# Fitting a nanobody to a DUF2007 domain protein, one trial at a time

The target is a DUF2007 domain-containing protein from the bacterium Lentimicrobium, and the chain shown here may be just one domain of it. The binder is a nanobody, a single antibody domain that usually grips its target with three variable loops, CDR1, CDR2 and CDR3. Structures and outcomes alike are computed here; nothing has been measured in the laboratory.

Target sequence: MKSNSENVPVRIYSGSPWHAALLKSILEDAGIPAFLKDEYIATIAPWNAAPGGYNTTDVMVAGQDFEAGRAIAETFEQNLRNDG

Starting nanobody: QVKLQESGGGLVQPGGSLRLSCASSVPISSLVGMGWYRQAPGKQRELVAGILRNGKLEYADSVKGRFTISRDDAKNTVFLQMNSLTTEDTAVYYCNAYLLVSLRLYSYWGQGTQVTVSS

Folding the sequences together gives this model.
Amino acid sequence: MKSNSENVPVRIYSGSPWHAALLKSILEDAGIPAFLKDEYIATIAPWNAAPGGYNTTDVMVAGQDFEAGRAIAETFEQNLRNDG
Amino acid sequence: QVKLQESGGGLVQPGGSLRLSCASSVPISSLVGMGWYRQAPGKQRELVAGILRNGKLEYADSVKGRFTISRDDAKNTVFLQMNSLTTEDTAVYYCNAYLLVSLRLYSYWGQGTQVTVSS
């Protein structure tokens, strides 16, 4: 029996809003639901979005999707690191 | 296998305009995203503008209102219209694209095109 902690959203990527949005779209094409943390935080508590998140957006998946989502994110990060 | 070819760079005076093109060897509708990056001397490569397959656009704050990314699916080409150029826009501009096949992500880069803004 899996614990409820495996359903808790986990971060698989943090980067610019463009890169986060692109990765989210890639994950959804792969059948992995994903959402952006800054969109989530700004909707609930907009005063908290500015201090920790300017130019940085997190991509979140369900805990059960961590391994698959992280594998895609690692290739994505390697592309960004190797090119610049 | 995706090949990207940039064109349209050159020398322009401050306040001038250029249009960059990135031609793709495959239908750009099959790519999950495309974008433009630039690298100025002594700086790291940075995002300029991007366009997702679903049409969502992103721009760097430094170019908002001056640059426009667009695509022409019939020509398999993505464009970057650059207006009101300043010397701070001088850089090599690179096209980048992503292809997703099953669960495998592939990335491709063009060779770059030089943009120089100088009086």

Residues are numbered sequentially along each chain as shown, not by an antibody scheme.

In the starting model, the nanobody sits mainly on helical parts of the target. The target offers a largely nonpolar surface there, including Trp18, Leu22, Ile26, Ala30 and Phe76, with polar or charged residues such as Asp29, Asn79 and Asp83 among them.

All three binder loops take part. In CDR1, Val32 rests against the target's Ile26 and Asp29. In CDR2, Leu52 covers Trp18, Leu22 and Ser25, Glu58 also lies against Trp18, and Arg53 forms a salt bridge with Asp29. CDR3 brings Tyr98, Leu100, Leu103 and Leu105 to the nonpolar surface, while Ser107 hydrogen-bonds to Asn79. The framework helps too: Leu47 meets Trp18, and Arg45 reaches Asp83.

Each trial below changes one or more binder residues in the best design so far. A change is carried forward only if the new design is predicted to be better.

## Trial 1: tyrosine 98 to histidine

This swap in CDR3 comes out ahead in the prediction, so His98 is carried forward. Tyr98 starts out against the target's Leu22, Phe76 and Asn79, with a hydrogen bond to Asn79. His98 keeps Leu22 and Phe76 but gives up Asn79 altogether. Elsewhere, the binder's Trp109 also loses a hydrogen bond to Asn79, while Val32 gains contact with Ser25. On balance polar contacts are lost, so the contacts do not explain the gain.

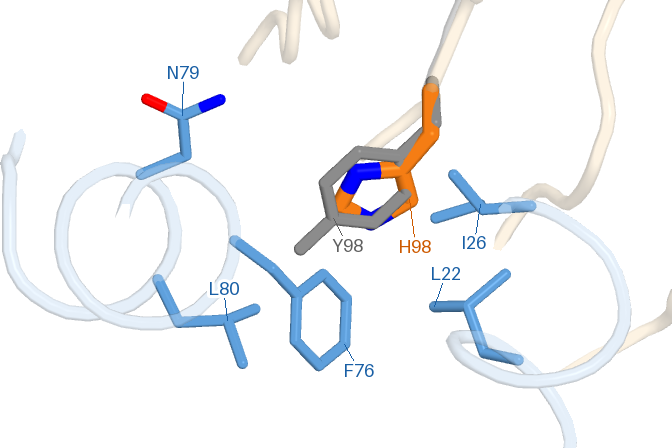
Tyrosine 98 to histidine, with the old side chain in gray, the new one in orange and the target's Leu22, Ile26, Phe76, Asn79 and Leu80 in blue. Here and below, any dashes link polar atoms that lie close in one sampled model; the discussion ignores those that don't recur across predictions.

## Trial 2: glutamate 58 to asparagine, arginine 104 to asparagine

Together, these swaps come out behind in the prediction, and the best design so far stays as it was. Position 58, in CDR2, lies against the target's Trp18 with either side chain. Position 104, in CDR3, has no steady target contact before or after. The binder's Arg45 even gains a hydrogen bond to the backbone of Asp83. Nothing in these contacts accounts for the setback, and the pair cannot show which swap is responsible.

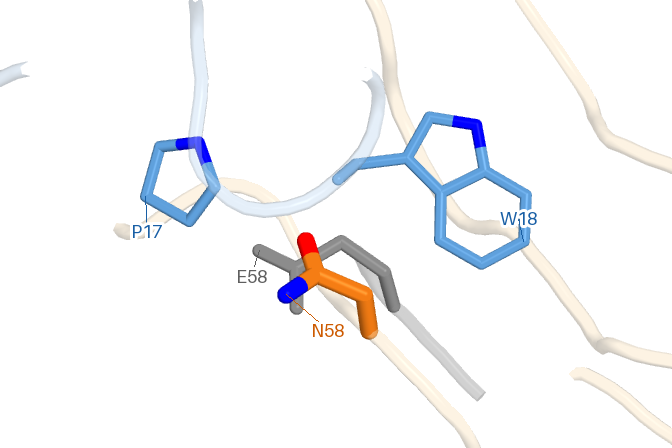
Glutamate 58 to asparagine, beside the target's Pro17 and Trp18.

## Trial 3: valine 32 to leucine, glycine 33 to alanine

With these two neighboring CDR1 swaps, the design comes out ahead in the prediction, and both are carried forward. Val32 touches the target's Ser25, Ile26 and Asp29; Leu32 keeps the first two. Gly33 only grazes Leu22, whereas Ala33 settles against Trp18.

The whole pose shifts as well. Leu100 moves onto Ile26 and off Ala30, and Ser107 now hydrogen-bonds to Asp83. Tyr37 loses its bond to His19, and His98 leaves Phe76. The added nonpolar surface probably suits this part of the target, but the two swaps cannot be credited separately.

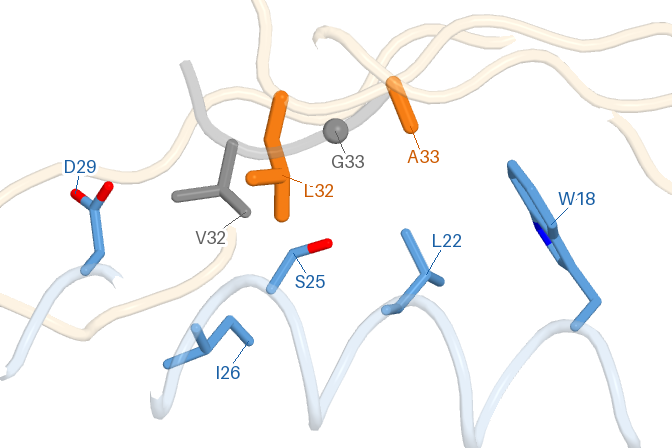
Valine 32 to leucine and glycine 33 to alanine, near the target's Trp18, Leu22, Ser25, Ile26 and Asp29.

## Trial 4: glutamate 58 to valine

This single CDR2 swap comes out level with the best design so far, which is kept unchanged. In the shifted pose, Glu58 rests against both Pro17 and Trp18 of the target. Val58 keeps Trp18 and loses Pro17. Glu58 has no charged partner among its listed contacts, which may be why losing its negative charge costs so little.

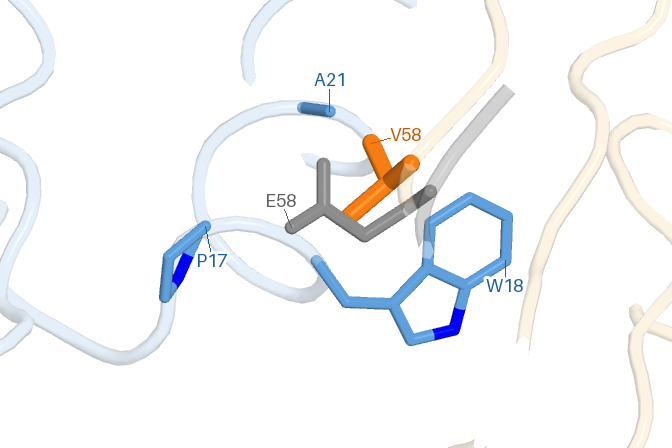
Glutamate 58 to valine, with the target's Pro17, Trp18 and Ala21.

## Trial 5: glutamate 58 to asparagine

Tried here without a partner, this swap also comes out level in the prediction, and Glu58 stays. Like valine, Asn58 keeps the target's Trp18 and gives up Pro17. A polar, uncharged side chain therefore does about as well as a nonpolar or a charged one, which suggests that the position is not demanding. The same swap was part of the losing pair in Trial 2, but that was in the earlier pose, so the comparison does not settle which partner was at fault there.

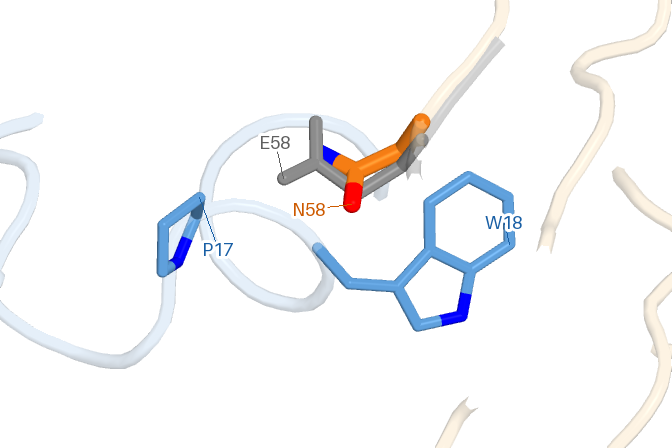
Glutamate 58 to asparagine in the shifted pose, beside the target's Pro17 and Trp18.

## Trial 6: isoleucine 51 to tyrosine, leucine 100 to phenylalanine

This pair comes out far behind in the prediction, and neither swap is kept. Residue 51, in CDR2, merely grazes the target's Trp18 both before and after. In CDR3, Leu100 touches Ile26 and Asp29, while Phe100 holds only Ile26. Nearby, Leu103 loses its contact with Ala30. The bulk of two aromatic rings may be hard to fit into this interface, though the contacts lost look modest beside so large a drop.

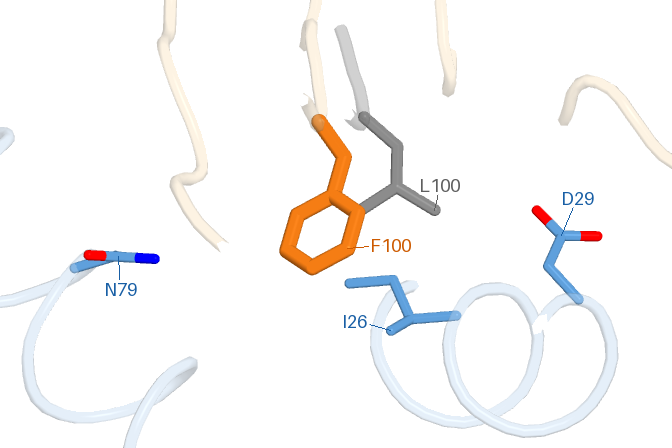
Leucine 100 to phenylalanine, near the target's Ile26, Asp29 and Asn79.

## Trial 7: leucine 103 to tyrosine, serine 107 to glycine

Here too the design falls far behind in the prediction, and the best so far is unchanged. Both positions are in CDR3. Leu103 sits against the target's Ala30 and Ile72, while Tyr103 makes only slight contact with Ala30 and Thr75. Ser107 hydrogen-bonds to Asp83, and Gly107, which has no side chain to offer, does little more than brush past it. His98 also loses Leu22. Both ends of the loop are weakened, and the trial cannot divide the blame.

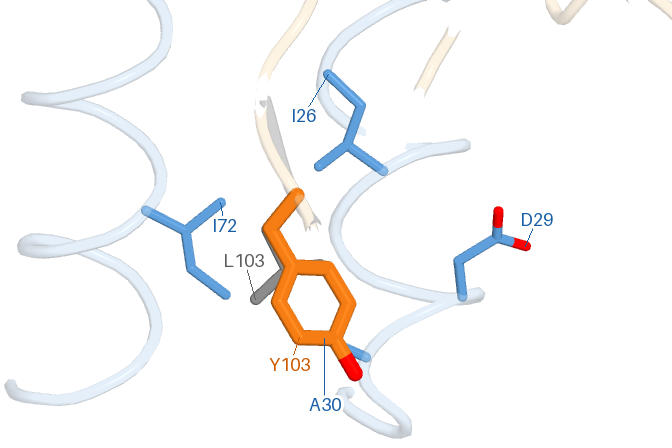
Leucine 103 to tyrosine, with the target's Ile26, Asp29, Ala30 and Ile72.

## Trial 8: glycine 50 to glutamate, leucine 52 to isoleucine

These CDR2 swaps leave the design far behind in the prediction, so both are dropped. Beforehand, Gly50 just reaches the target's Trp18, and Leu52 covers Trp18, Ala21 and Leu22. Afterwards the model finds no placement it can trust, so there are no new contacts to read. One plausible problem is the charge and bulk that glutamate brings close to the aromatic Trp18, but the change at Leu52 could matter as well.

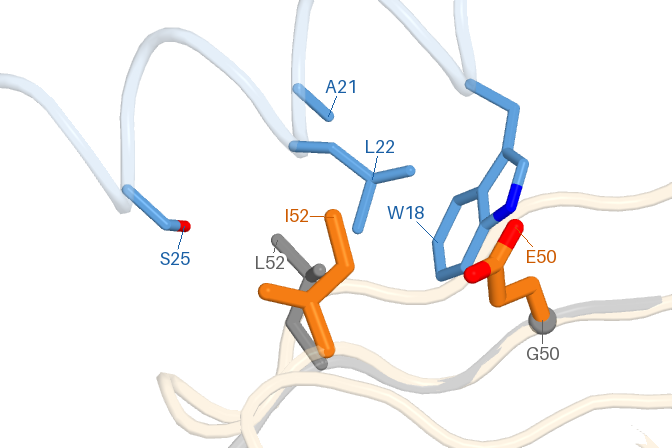
Glycine 50 to glutamate and leucine 52 to isoleucine, laid onto the earlier design's pose beside the target's Trp18, Ala21, Leu22 and Ser25.

## Trial 9: alanine 33 to phenylalanine, arginine 53 to tyrosine

Far behind in the prediction is where this pair lands, and the best design so far remains in place. Ala33 is the small CDR1 residue against the target's Trp18, and Arg53 is the CDR2 residue in a salt bridge with Asp29. The changed binder has no reliable modelled position. Tyrosine is neutral and cannot replace that salt bridge, which may be part of the loss, but the much larger side chain at position 33 is an equally open suspect.

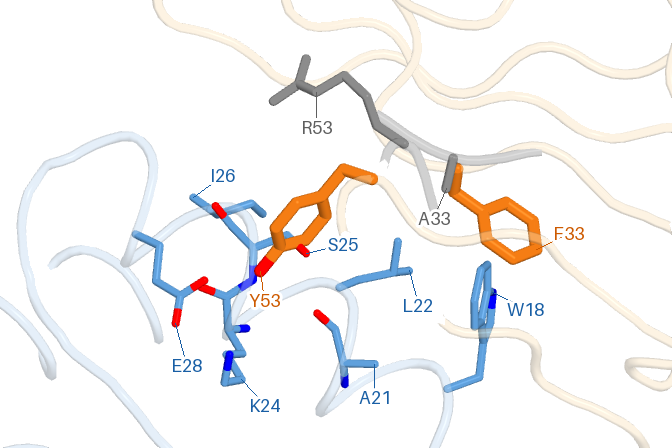
Alanine 33 to phenylalanine and arginine 53 to tyrosine, laid onto the earlier design's pose near the target's Trp18, Ala21, Leu22, Lys24, Ser25, Ile26 and Glu28.

## Trial 10: isoleucine 51 to threonine, leucine 100 to isoleucine, arginine 104 to tyrosine

The three swaps together come out behind in the prediction, and none is carried forward. Residue 51 still only skims the target's Trp18. Ile100 keeps Ile26 but loses the contact with Asp29 that Leu100 had. Tyr104 does make more of Asn79, which Arg104 barely reached. That extra contact evidently does not make up for whatever is lost, and the contacts do not show which swap does the harm.

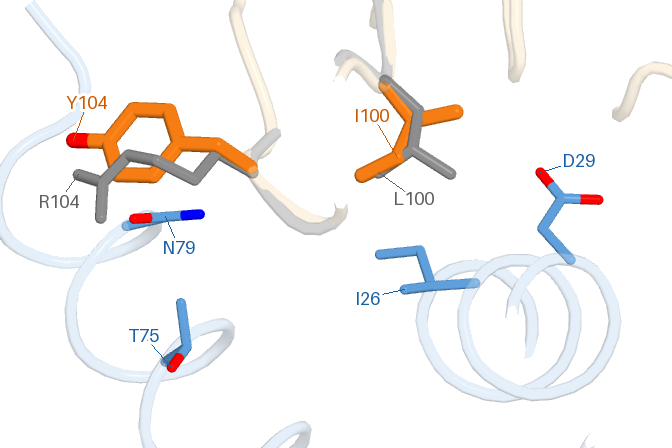
Leucine 100 to isoleucine and arginine 104 to tyrosine, near the target's Ile26, Asp29, Thr75 and Asn79.

## Trial 11: alanine 33 to leucine

On its own, this CDR1 swap comes out far behind in the prediction, and Ala33 is retained. Ala33 rests neatly against the target's Trp18; with leucine there, the model no longer settles on a dependable pose. Since nothing else changes, the loss belongs to this position. Leucine is nonpolar like alanine but larger, so size is the likely trouble: there may be little spare room beside Trp18.

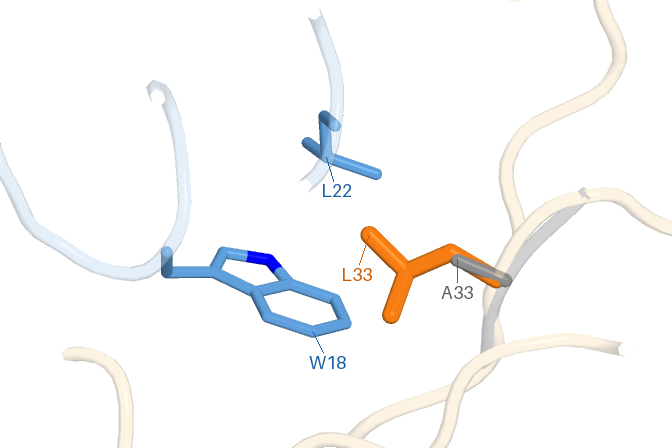
Alanine 33 to leucine, laid onto the earlier design's pose beside the target's Trp18 and Leu22.

## Trial 12: leucine 52 to serine

Another single swap, this one in CDR2, comes out far behind in the prediction, and Leu52 stays. Leu52 covers the target's Trp18, Ala21 and Leu22, while Ser52 retains only a slight touch on Trp18. The binder's Tyr37 also loses a hydrogen bond to Trp18. Leu32 picks up Leu22, but that is small compensation. Serine is small and polar, and probably offers too little nonpolar surface for this patch.

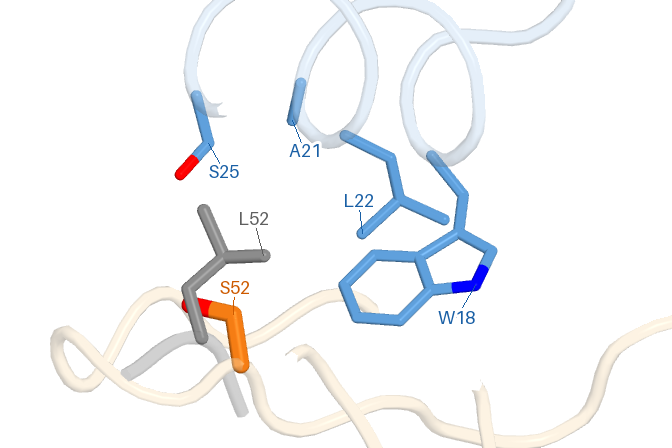
Leucine 52 to serine, with the target's Trp18, Ala21, Leu22 and Ser25.

## Trial 13: leucine 52 to arginine, leucine 100 to tyrosine, leucine 103 to valine

This trio comes out behind in the prediction, leaving the best design so far untouched. Arg52 keeps the target's Trp18 and Ala21, and its side chain hydrogen-bonds to Ser25 and to the backbone of Ala21, but Leu22 is lost. Tyr100 holds Ile26 without Asp29. Val103 gives up Ala30 and Ile72, though its backbone gains a hydrogen bond to Asn79.

Elsewhere, Leu32 gains Leu22 and Tyr37 loses its bond to Trp18. New polar contacts seem not to repay the lost nonpolar ones, but the three swaps cannot be separated.

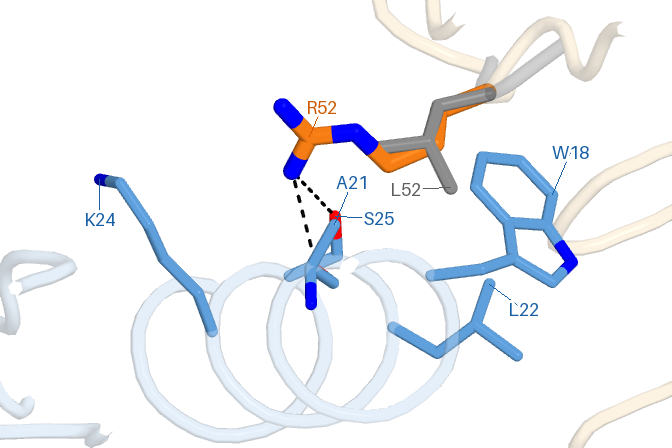
Leucine 52 to arginine, near the target's Trp18, Ala21, Leu22, Lys24 and Ser25.

## Trial 14: glycine 50 to phenylalanine, isoleucine 51 to valine

In the prediction, this CDR2 pair comes out far behind, and neither swap survives. Both original residues make only glancing contact with the target's Trp18. Once they change, no trustworthy pose emerges. Putting a large aromatic ring where glycine had no side chain is the more drastic of the two changes and may well disturb the fit, but the trial does not isolate it.

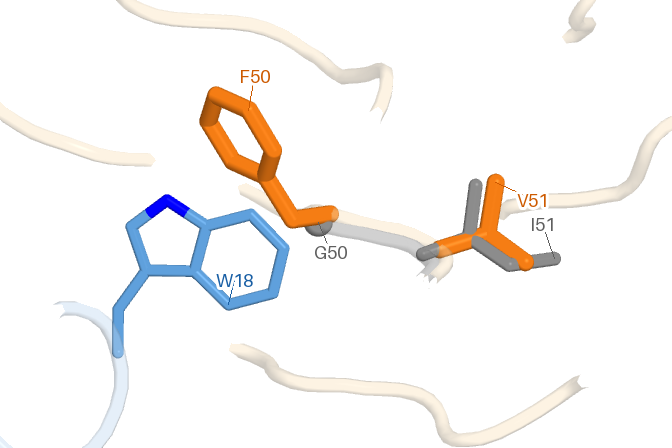
Glycine 50 to phenylalanine and isoleucine 51 to valine, laid onto the earlier design's pose beside the target's Trp18.

## Trial 15: arginine 53 to serine, glutamate 58 to arginine, leucine 103 to asparagine

All three swaps are set aside, because the design comes out far behind in the prediction. The original Arg53 pairs with the target's Asp29, Glu58 lies against Pro17 and Trp18, and Leu103 sits on Ala30 and Ile72. The new design has no pose firm enough to show what replaces these contacts. Serine carries no charge to pair with Asp29, a likely handicap, but any of the three could be contributing.

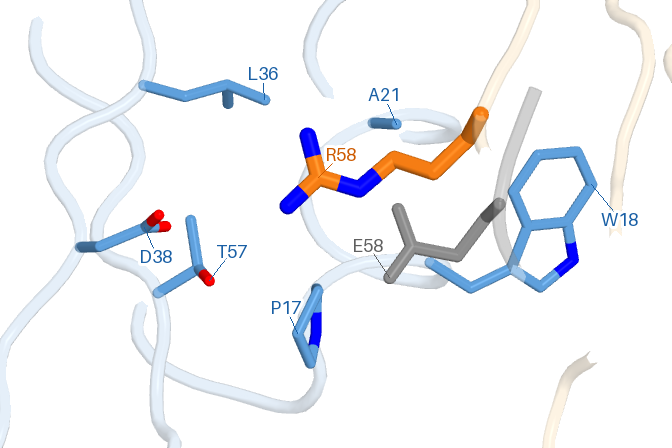
Glutamate 58 to arginine, with the target's Pro17, Trp18, Ala21, Leu36, Asp38 and Thr57.

## Trial 16: arginine 104 to asparagine

This CDR3 swap comes out ahead in the prediction, and Asn104 is carried forward. Arg104 has only a fleeting contact with the target's Asn79, and Asn104 lightly touches both Thr75 and Asn79. Ser107 also gains contact with Asp83. A smaller, uncharged polar side chain may sit more easily beside these two polar residues, though the contact changes are slight. The same swap lost in Trial 2, but there it had a partner and a different pose.

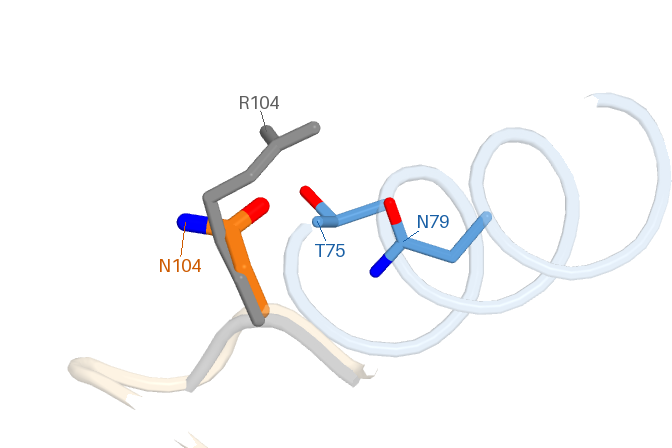
Arginine 104 to asparagine, beside the target's Thr75 and Asn79.

## Trial 17: leucine 57 to threonine, leucine 105 to methionine, serine 107 to threonine

As a group, these swaps come out ahead in the prediction, and all three are carried forward. Residue 57, in CDR2, has no steady target contact either way. In CDR3, Leu105 touches the target's Ile26, Phe76 and Asn79; Met105 keeps all three, adds Leu80, and gains a hydrogen bond from its backbone to Asn79. Thr107 still lies against Asp83 but loses the hydrogen bond Ser107 made.

Methionine's long, nonpolar side chain plausibly suits this patch, but the credit has to be shared.

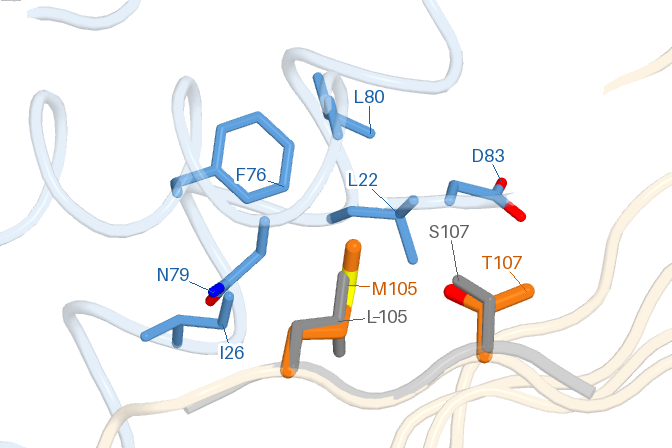
Leucine 105 to methionine and serine 107 to threonine, near the target's Leu22, Ile26, Phe76, Asn79, Leu80 and Asp83.

## Trial 18: leucine 52 to tyrosine, leucine 103 to methionine

The pair comes out far behind in the prediction, and both leucines remain. Leu52 lies against the target's Trp18 and Leu22, and Leu103 against Ala30 and Ile72. With both changed, the binder has no dependable placement. Tyrosine is bulkier than leucine and carries a polar hydroxyl, which may suit the surface around Trp18 poorly, but methionine at 103 could also play a part.

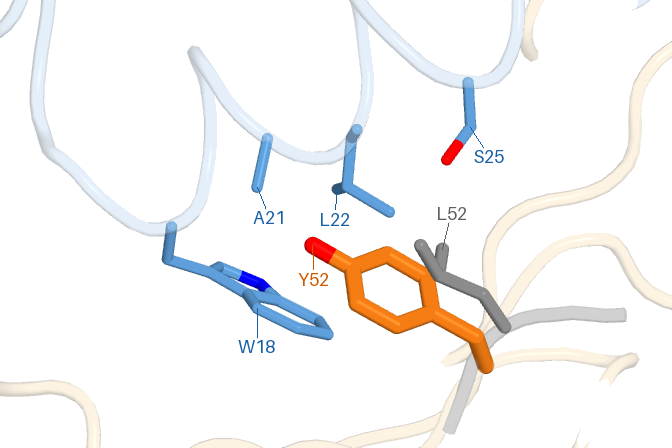
Leucine 52 to tyrosine, with the target's Trp18, Ala21, Leu22 and Ser25.

## The final design

The best design overall is the one that emerged from Trial 17. It differs from the start by Leu32, Ala33, Thr57, His98, Asn104, Met105 and Thr107, and comes out far ahead of it in the prediction, with a confidently modelled interface.

Final nanobody: QVKLQESGGGLVQPGGSLRLSCASSVPISSLLAMGWYRQAPGKQRELVAGILRNGKTEYADSVKGRFTISRDDAKNTVFLQMNSLTTEDTAVYYCNAHLLVSLNMYTYWGQGTQVTVSS

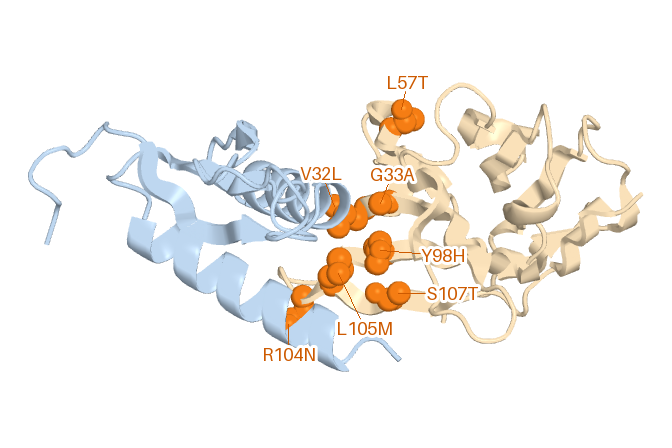
The whole final complex, with the target in pale blue, the binder in pale orange and the side chains that differ from the start as orange spheres.

## What this target wants from a binder

The predictions favor a binder that covers the target's nonpolar surface with well-fitted side chains and keeps a positive charge for Asp29. Position 52 has the clearest need. Leucine covers Trp18 and Leu22, serine alone is far worse, and isoleucine, arginine and tyrosine all appear only in losing combinations.

Position 33 favors something small against Trp18. Alanine arrived in a winning pair, leucine alone fails badly, and phenylalanine fails in company. Beside it, leucine at 32 looks suitable, although it was tested only together with Ala33.

Leucines at 100 and 103 look worth keeping, since every replacement tried at either position lost, but always alongside other changes. The same caution applies to Arg53: both neutral replacements were in designs that fell far behind, which fits a need for its salt bridge with Asp29. Changes at 50 and 51 also lost each time, never alone, so adding bulk there looks risky.

Near Asn79 and Asp83, the picture is softer. Asparagine at 104 is favored on its own in the later pose. Methionine at 105 and threonine at 107 are favored as part of a group, while glycine at 107 appeared in a poor pair. Histidine at 98 is favored alone, for reasons the contacts leave open.

Position 58 is forgiving, with glutamate, valine and asparagine about equal when changed singly in the shifted pose. One blemish remains untested: the binder's Lys56 sits close to the target's Lys24, and like charges repel, so adding more positive charge there is best avoided.